Side-chain substitutions in a nanobody directed at a bacterial FMN-binding protein

The starting design was a 118-residue nanobody (VHH) that sat with all three of its CDR loops against a bacterial pyridoxamine 5'-phosphate oxidase-related FMN-binding protein. All structures were computed, and each effect came from comparing predicted interfaces rather than from measurement.

Target sequence: MNEVLEFLKNCKVFFVATAEQGKPKVRPFSFVMMHEEKLYFVTGNQKPFFKQIQANPEIEICGTSQKMEWIRLSGKAVPDSRLEIKQRAFEELPFLKNNYKSVENPVMECFYLGEAKADFCKIDGSSKTVVL

Starting nanobody: QVQLVESGGGLVQPGGSLRLSCAASGFTFSFYVMNWYRQVPGQGLEWVTSIDLDGGTYYADSVKGRFTVSRDNPKSTVSLQMNSLKPEDTGVYYCMALLLSRGSDKHWGQGTQVTVSS

Here is the predicted structure of the unmutated complex.
Amino acid sequence: MNEVLEFLKNCKVFFVATAEQGKPKVRPFSFVMMHEEKLYFVTGNQKPFFKQIQANPEIEICGTSQKMEWIRLSGKAVPDSRLEIKQRAFEELPFLKNNYKSVENPVMECFYLGEAKADFCKIDGSSKTVVL
Amino acid sequence: QVQLVESGGGLVQPGGSLRLSCAASGFTFSFYVMNWYRQVPGQGLEWVTSIDLDGGTYYADSVKGRFTVSRDNPKSTVSLQMNSLKPEDTGVYYCMALLLSRGSDKHWGQGTQVTVSS
């Protein structure tokens, strides 16, 4: 959904929450792309985040706009190991090649958000829900 | 005003060490990927290392194992420890801050000279 993608891209940073043995964990993300009508993200498999989504794929993403509006985007993190996805990420942001060198780098992990639901929230209490 | 100021460059013998520092101001430092680039005589600008928002580090093959990047978000600084220096490491080292979500929001420092000479 382009609306969700554009909102996330206009956030300078958005935050991704995971569960670790029933405890919340959160960290900043900044890269997102659309491919095959799915939202894709990139991480390294050396990070605790990757182990957390392997154990429990339920995540929620929160980002804020410059207008004090925010998105709550929930779903399941689904790893996607296809080299095509990594290549598409490099095309979207060539800088990633510095970090990962090539599509064959096993450290690079791409994932999309499955069963996704987005709430666009405004300070006045109104909201809009989009199922992806 | 956005500012990135590098320091710590100098002349060192092959095999020696230097520690570069980059002090940042005028932007939300913790939201940016911090990078070191170098201008090597006779070559273009070369990416050396990056450190991402949550501390992940990435290195060019030519420096891996010898260089260590770190960041201190409360002090808005990024540092580069350079060990086992070689003449090929000679160049002007630039600090660069990058906001990935916008792709082209970059801030560059003015550089610090590193010279490795016997």
């Amino acid at each position: 959904m382009n609306e969700v993608l554009e909102f996330l891209k206009n956030c300078k940073v958005f935050f991704v929450a995971t569960a670790e043995q029933g405890k919340p964990k959160v960290r900043p993300f900044s890269f997102v792309m659309m491919h095959e009508e799915k939202l894709y993200f990139v991480t390294g498999n050396q990070k605790p985040f990757f182990k957390q989504i392997q154990a429990n794929p339920e995540i929620e993403i929160c980002g804020t706009s410059q207008k004090m509006e925010w998105i709550r985007l929930s779903g399941k993190a689904v790893p996607d190991s296809r080299l095509e996805i990594k290549q598409r990420a490099f095309e979207e942001l060539p800088f990633l090649k510095n970090n990962y060198k090539s599509v064959e780098n096993p450290v690079m992990e791409c994932f999309y958000l499955g069963e996704a639901k987005a709430d666009f929230c405004k300070i006045d209490g109104s909201s809009k829900t989009v199922v992806l | 005003q956005v500012q990135l100021v590098e320091s710590g460059g100098g002349l060192v013998q092959p095999g020696g060490s230097l520690r570069l520092s980059c002090a940042a101001s005028g932007f939300t430092f913790s939201f940016y990927v911090m990078n070191w680039y170098r201008q090597v005589p006779g070559q273009g600008l070369e990416w050396v290392t990056s450190i991402d928002l949550d501390g992940g580090t990435y290195y060019a093959d030519s420096v891996k194992g010898r260089f260590t990047v770190s960041r201190d978000n409360p002090k808005s600084t990024v540092s580069l420890q350079m060990n086992s220096l070689k003449p090929e490491d000679t160049g002007v080292y630039y600090c660069m801050a990058l906001l990935l979500s916008r792709g082209s929001d970059k801030h560059w420092g003015q550089g610090t000279q590193v010279t490795v000479s016997s």

Residues were numbered sequentially along each chain, without an antibody scheme. The binder's Val33, Asn35 and Leu98 gathered around Phe95 in a target helix. Nearby, binder Leu100 met target Leu93, binder Trp47 met target Asn98, and binder Tyr58 lay against target Asn99 and Tyr100. The binder's Phe31, Leu53, Leu99 and Ser101 covered a patch formed by the target's Lys12, Val13, Pro28 and Ser30. Salt bridges joined binder Asp52 and Asp54 to target Lys47, and binder Asp61 to target Lys101. Each mutant of the binder was made from, and judged against, the best design so far, called the reference.

When Phe31→Val was introduced in CDR1, the predicted verdict for binding was impairment. Valine kept the phenylalanine's contact with target Val13 and also touched Lys12, but the binder lost the salt bridge from its Asp54 and the hydrogen bond from its Ser101 to the target's Lys12 backbone. The smaller side chain may have let the loops settle differently.

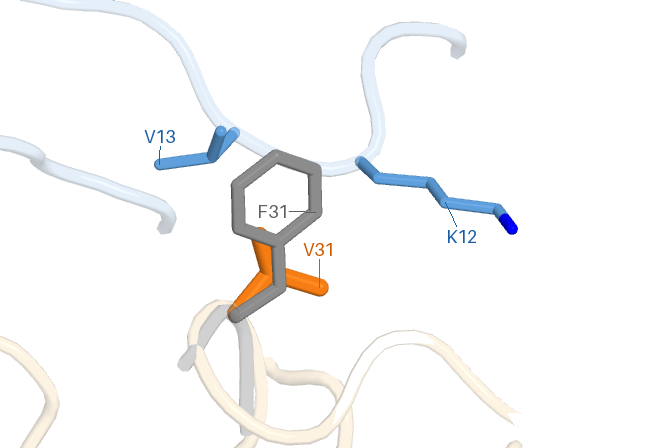
Phe31→Val beside target Lys12 and Val13, with the old side chain in gray, the new one in orange and target residues in blue. In every panel, a dashed line is a polar contact in that particular model; the discussion ignores those that don't recur across predictions.

Modeled next was Phe31→Asp, which appeared to impair binding severely. The mutant could not be placed reliably on the target, so its contacts were unknown. A carboxylate is costly to strip of water, and it probably made a poor partner for the hydrocarbon side chain of target Val13.

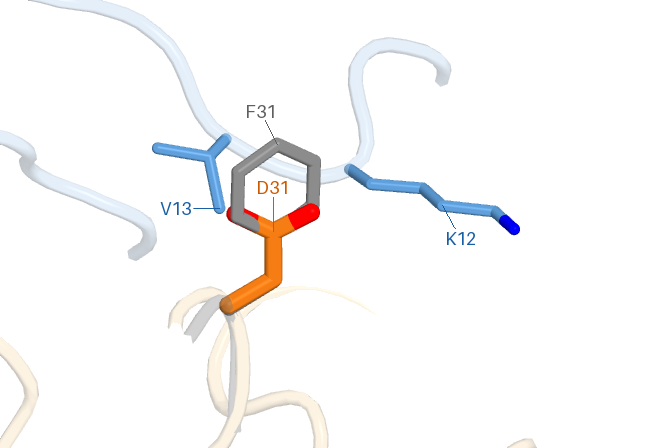
Phe31→Asp laid onto the earlier design's pose, with target Lys12 and Val13.

Between Asn35→Lys and the reference, the predicted advantage lay with the reference. This CDR1 position exchanged its contact with target Phe95 for a hydrogen bond to target Asn98, and binder Val33 also left Phe95. Although binder Arg102 gained a salt bridge to target Glu6 and a contact with Lys9, the additions apparently did not repay the loss of cover over the aromatic ring.

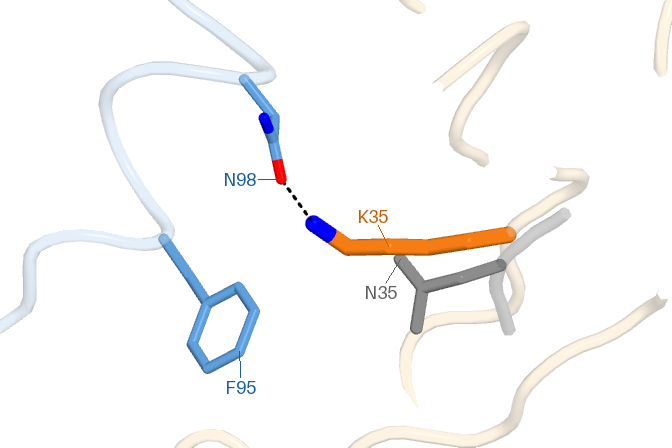
Asn35→Lys with target Phe95 and Asn98.

With Asp54→Glu in CDR2, binding was expected to weaken. Glutamate preserved the salt bridge to target Lys47 and reached Arg27 and Pro28 on a target strand. These contacts did not explain the decline, though a longer, more flexible side chain may have cost more to hold in place.

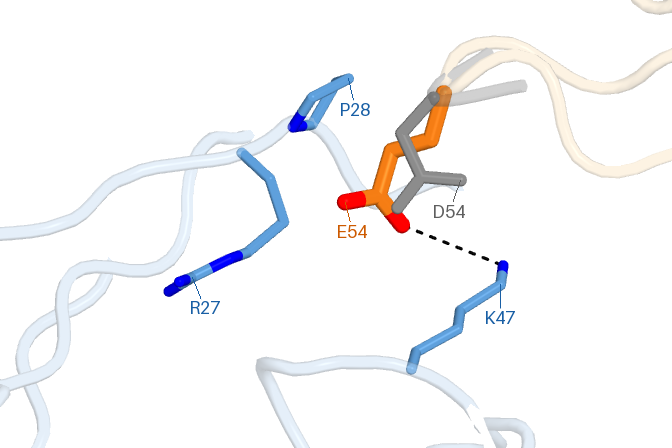
Asp54→Glu with target Arg27, Pro28 and Lys47.

The model of Val33→Leu, in CDR1, suggested that binding was essentially unaffected. Leucine rested on target Phe95 as valine had, with no change in contacts elsewhere. The site seemed to accept either aliphatic residue, and valine was retained.

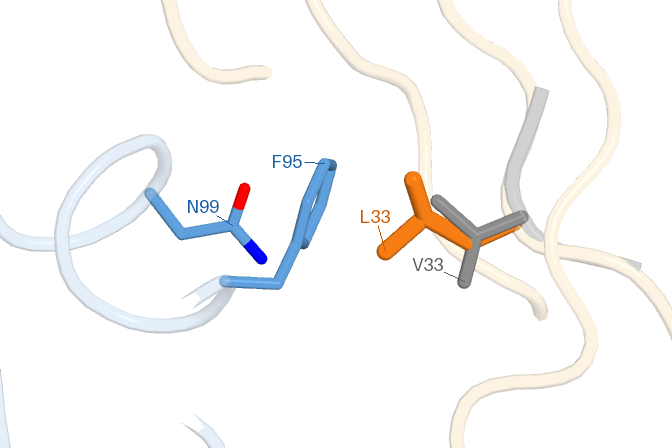
Val33→Leu with target Phe95 and Asn99.

Setting Tyr58→Asp against the reference gave the reference a large computed advantage. The CDR2 tyrosine had lain along the target's helical Asn99 and Tyr100, whereas the mutant yielded no dependable complex. A short, charged side chain presumably could not replace the broad face of the ring.

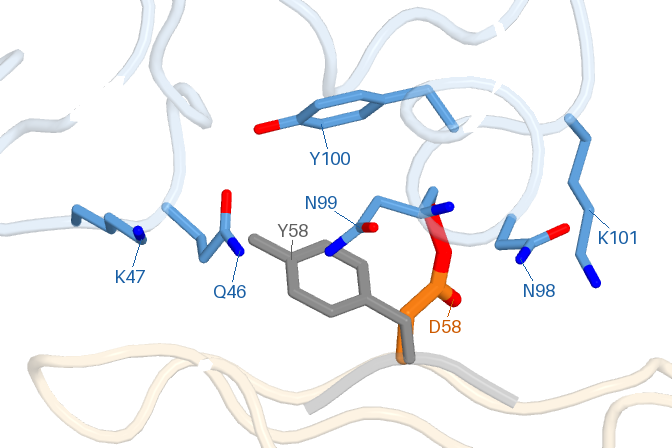
Tyr58→Asp with target Gln46, Lys47 and Asn98 through Lys101.

Once Ser50→Arg was introduced in CDR2, the forecast was a severe loss of binding. Serine had only grazed target Phe95 and Asn99, and with arginine the nanobody's placement became uncertain. The position may have had too little room for a long, charged residue, since sparse contact need not mean free space.

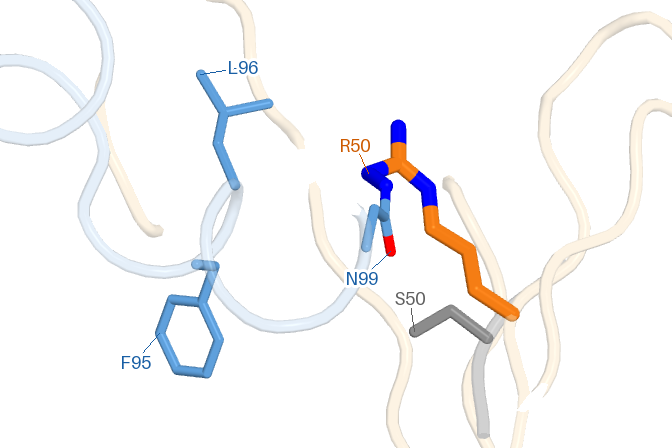
Ser50→Arg with target Phe95, Leu96 and Asn99.

Another modeled mutant, Phe31→Ile, appeared to bind less well. Isoleucine still met target Val13, but binder Leu53 lost its hold on that residue and binder Val33 parted from target Phe95. As with valine, hydrophobicity alone seemed insufficient, perhaps because a branched side chain seated the loops differently from a flat ring.

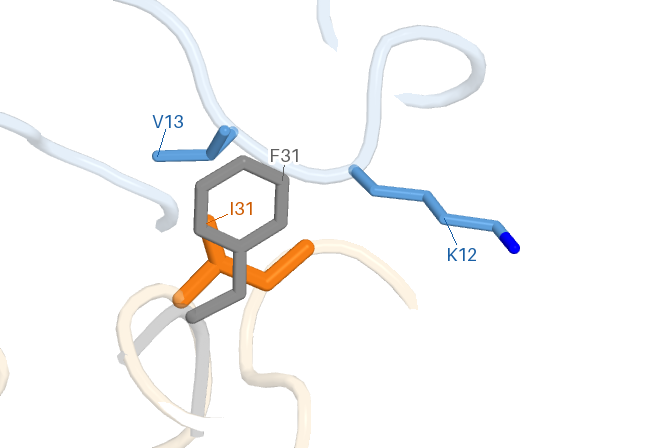
Phe31→Ile with target Lys12 and Val13.

In the comparison of Leu100→Tyr with the reference, predicted binding favored the mutant by a wide margin. The CDR3 tyrosine kept leucine's contact with target Leu93 and extended to target Ser30. Elsewhere, binder Arg102 formed a salt bridge with target Glu6, while binder Val33 left target Phe95 and binder Ser101 lost its hydrogen bond. The longer, polar-tipped side chain plausibly fitted better between the two target loops. This mutant became the reference.

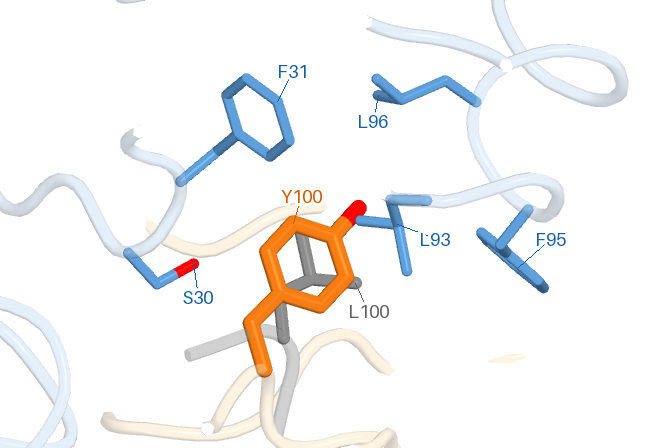
Leu100→Tyr with target Ser30, Phe31, Leu93, Phe95 and Leu96.

When Gly103→Thr was added in CDR3, the computed verdict was improvement. Glycine had made no persistent contact, and threonine merely brushed target Leu93. Binder Ser101 regained its hydrogen bond to the target's Lys12 backbone, and the salt bridge from binder Arg102 disappeared. With so little direct contact, threonine may have acted by restricting the loop's shape. It was carried forward with binder Tyr100 in the new reference.

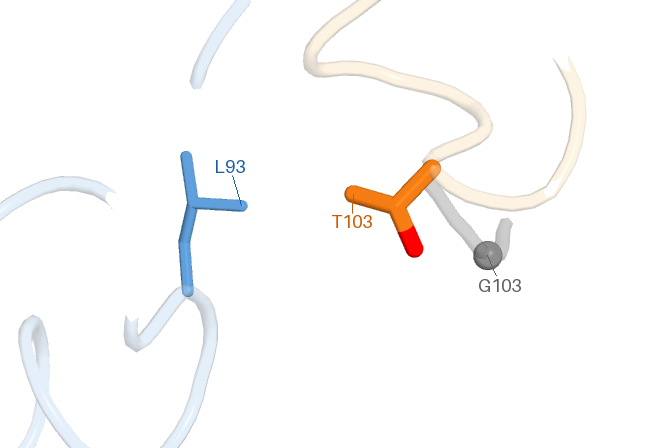
Gly103→Thr near target Leu93, with the old binder laid onto the new pose.

Leu99→Glu was then modeled in CDR3, and it appeared to impair binding. Glutamate lay against target Lys12 as leucine had, but formed no salt bridge despite the opposite charges. Binder Ser101 lost its hydrogen bond, although binder Met96 and Lys106 gained contact with target Phe95. The lysine may have served mainly as a nonpolar surface, through its methylene chain.

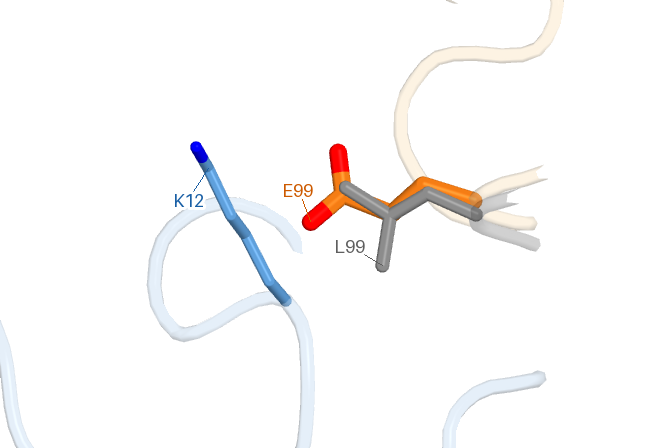
Leu99→Glu with target Lys12.

Weighed against the reference, Gly56→Glu was at a predicted disadvantage. The CDR2 glycine had scarcely reached target Lys47, whereas glutamate leaned on both Lys47 and its neighbor Gln46 and hydrogen-bonded to the latter. However, binder Tyr58 lost contact with target Tyr100, which suggested that the new interactions came at the expense of a more useful one.

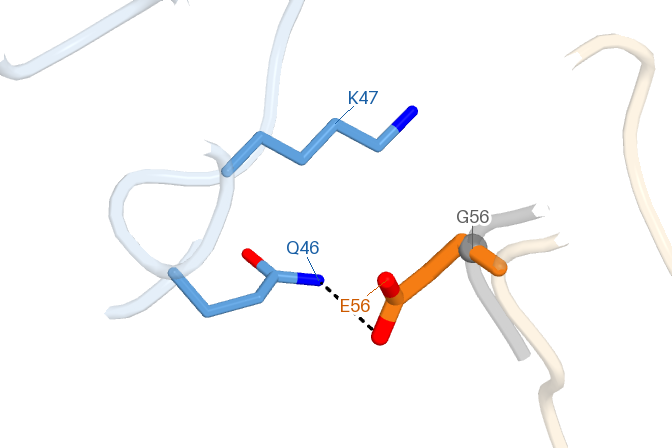
Gly56→Glu with target Gln46 and Lys47.

With Leu98→Asp in CDR3, the expected result was severe impairment. Leucine had pressed against target Phe95, and no trustworthy arrangement emerged for the mutant. The likely cause was the exchange of a nonpolar partner for a charge beside the phenyl ring, which could offer little in return for the water displaced.

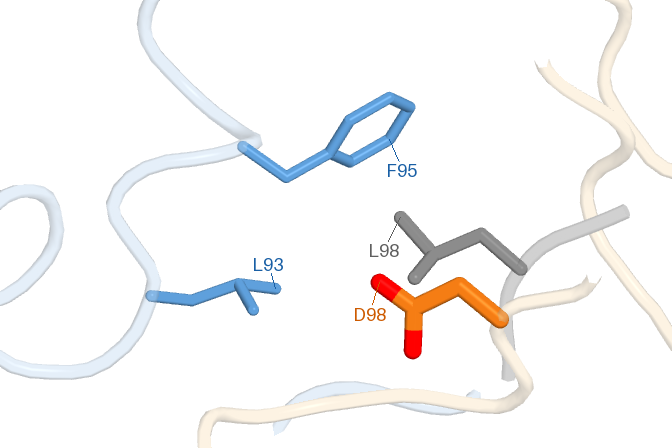
Leu98→Asp with target Leu93 and Phe95.

Modeling of the binder's Tyr100→Phe indicated much weaker binding. In the current reference, the tyrosine contacted target Ser30, Leu93 and Leu96 and hydrogen-bonded to target Asn99. Phenylalanine kept Ser30 and Leu93, but met Phe95 in place of Leu96 and made no hydrogen bond. Because the two residues differ only by a hydroxyl, the result pointed to that group, which probably both secured the polar contact and oriented the ring.

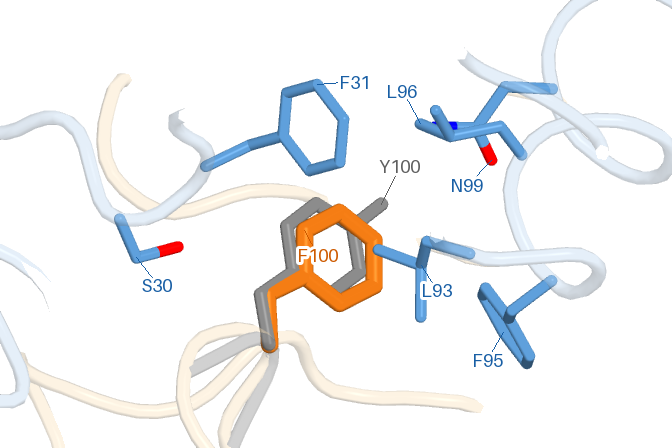
Binder Tyr100→Phe with target Ser30, Phe31, Leu93, Phe95, Leu96 and Asn99.

For Tyr58→Asn versus the reference, the prediction strongly favored the reference. Asparagine stayed against target Asn99 and hydrogen-bonded to it, but no longer reached target Tyr100. Binder Ser50 also bonded to Asn99, and binder Phe31 and Met96 gained contacts with target Lys12 and Phe95, respectively. None of this compensated, consistent with a need for a ring spanning both helical residues.

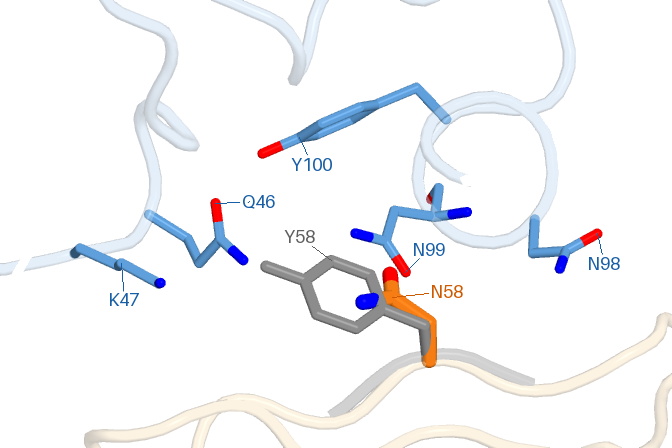
Tyr58→Asn with target Gln46, Lys47, Asn98, Asn99 and Tyr100.

On introduction of Phe31→Leu, binding was predicted to suffer. Leucine maintained the contact with target Val13, and binder Met96 gained one with target Phe95, so the contacts alone gave no reason for the loss. Taken with valine, isoleucine and aspartate, the result implied a preference for phenylalanine's size or flatness.

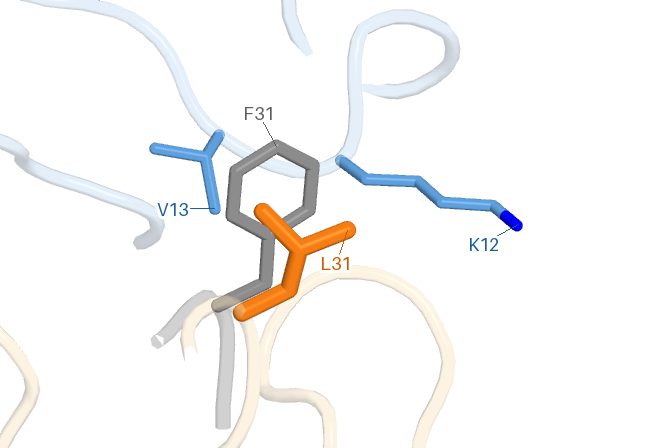
Phe31→Leu with target Lys12 and Val13.

As modeled, Tyr58→Arg appeared to weaken binding greatly. The tyrosine's contacts with target Asn99 and Tyr100 gave way to a complex too uncertain to interpret. Arginine offered length and a planar end group, yet it fared badly like aspartate and asparagine, suggesting that this surface called for an uncharged aromatic ring.

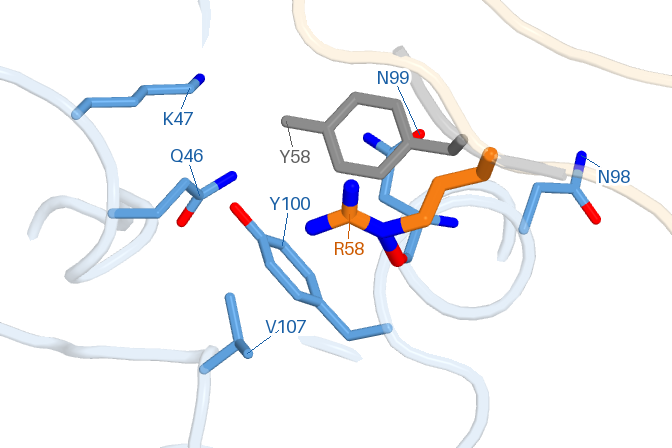
Tyr58→Arg with target Gln46, Lys47, Asn98, Asn99, Tyr100 and Val107.

Tyr59→Phe and the reference were about tied in predicted binding. Both versions of this CDR2 residue made a backbone hydrogen bond to target Lys101, an interaction that presumably had no need of the side-chain hydroxyl. Tyrosine was retained.

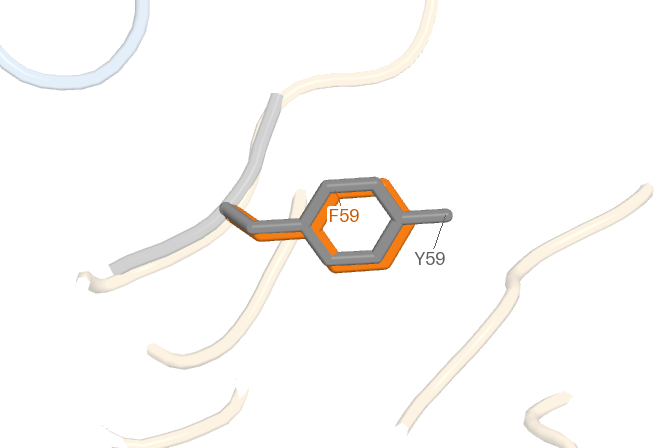
Tyr59→Phe, with no target residue close enough to be drawn.

The best design overall was Leu100→Tyr + Gly103→Thr, which had a confidently modeled interface and was predicted to bind far better than the starting nanobody.

Final nanobody: QVQLVESGGGLVQPGGSLRLSCAASGFTFSFYVMNWYRQVPGQGLEWVTSIDLDGGTYYADSVKGRFTVSRDNPKSTVSLQMNSLKPEDTGVYYCMALLYSRTSDKHWGQGTQVTVSS

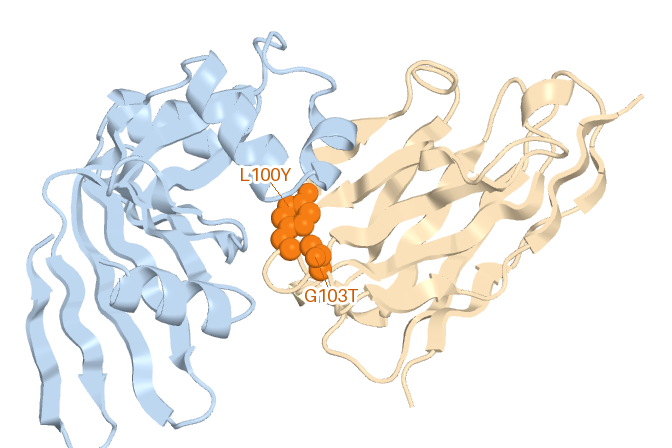
The whole final complex, with the target in pale blue, the binder in pale orange and the substituted binder side chains, Tyr100 and Thr103, as orange spheres.

Taken together, the predictions favored a binder that met the target's Leu93 to Tyr100 stretch with aromatic and nonpolar side chains. The main binder positions were 100, where a tyrosine lay between target Ser30 and Leu93 and bonded to Asn99; 58, where a tyrosine spanned target Asn99 and Tyr100; and 98, where leucine covered target Phe95. On the other patch, they preferred phenylalanine at 31 against target Val13 and leucine at 99 against target Lys12. They also favored aspartate over glutamate at 54, facing target Lys47, and threonine over glycine at 103, while positions 33 and 59 tolerated conservative changes. They disfavored new charges at binder positions 31, 35, 50, 56, 58, 98 and 99, removal of the rings at 31 and 58, and loss of the hydroxyl at 100, even where the substitution brought additional contacts.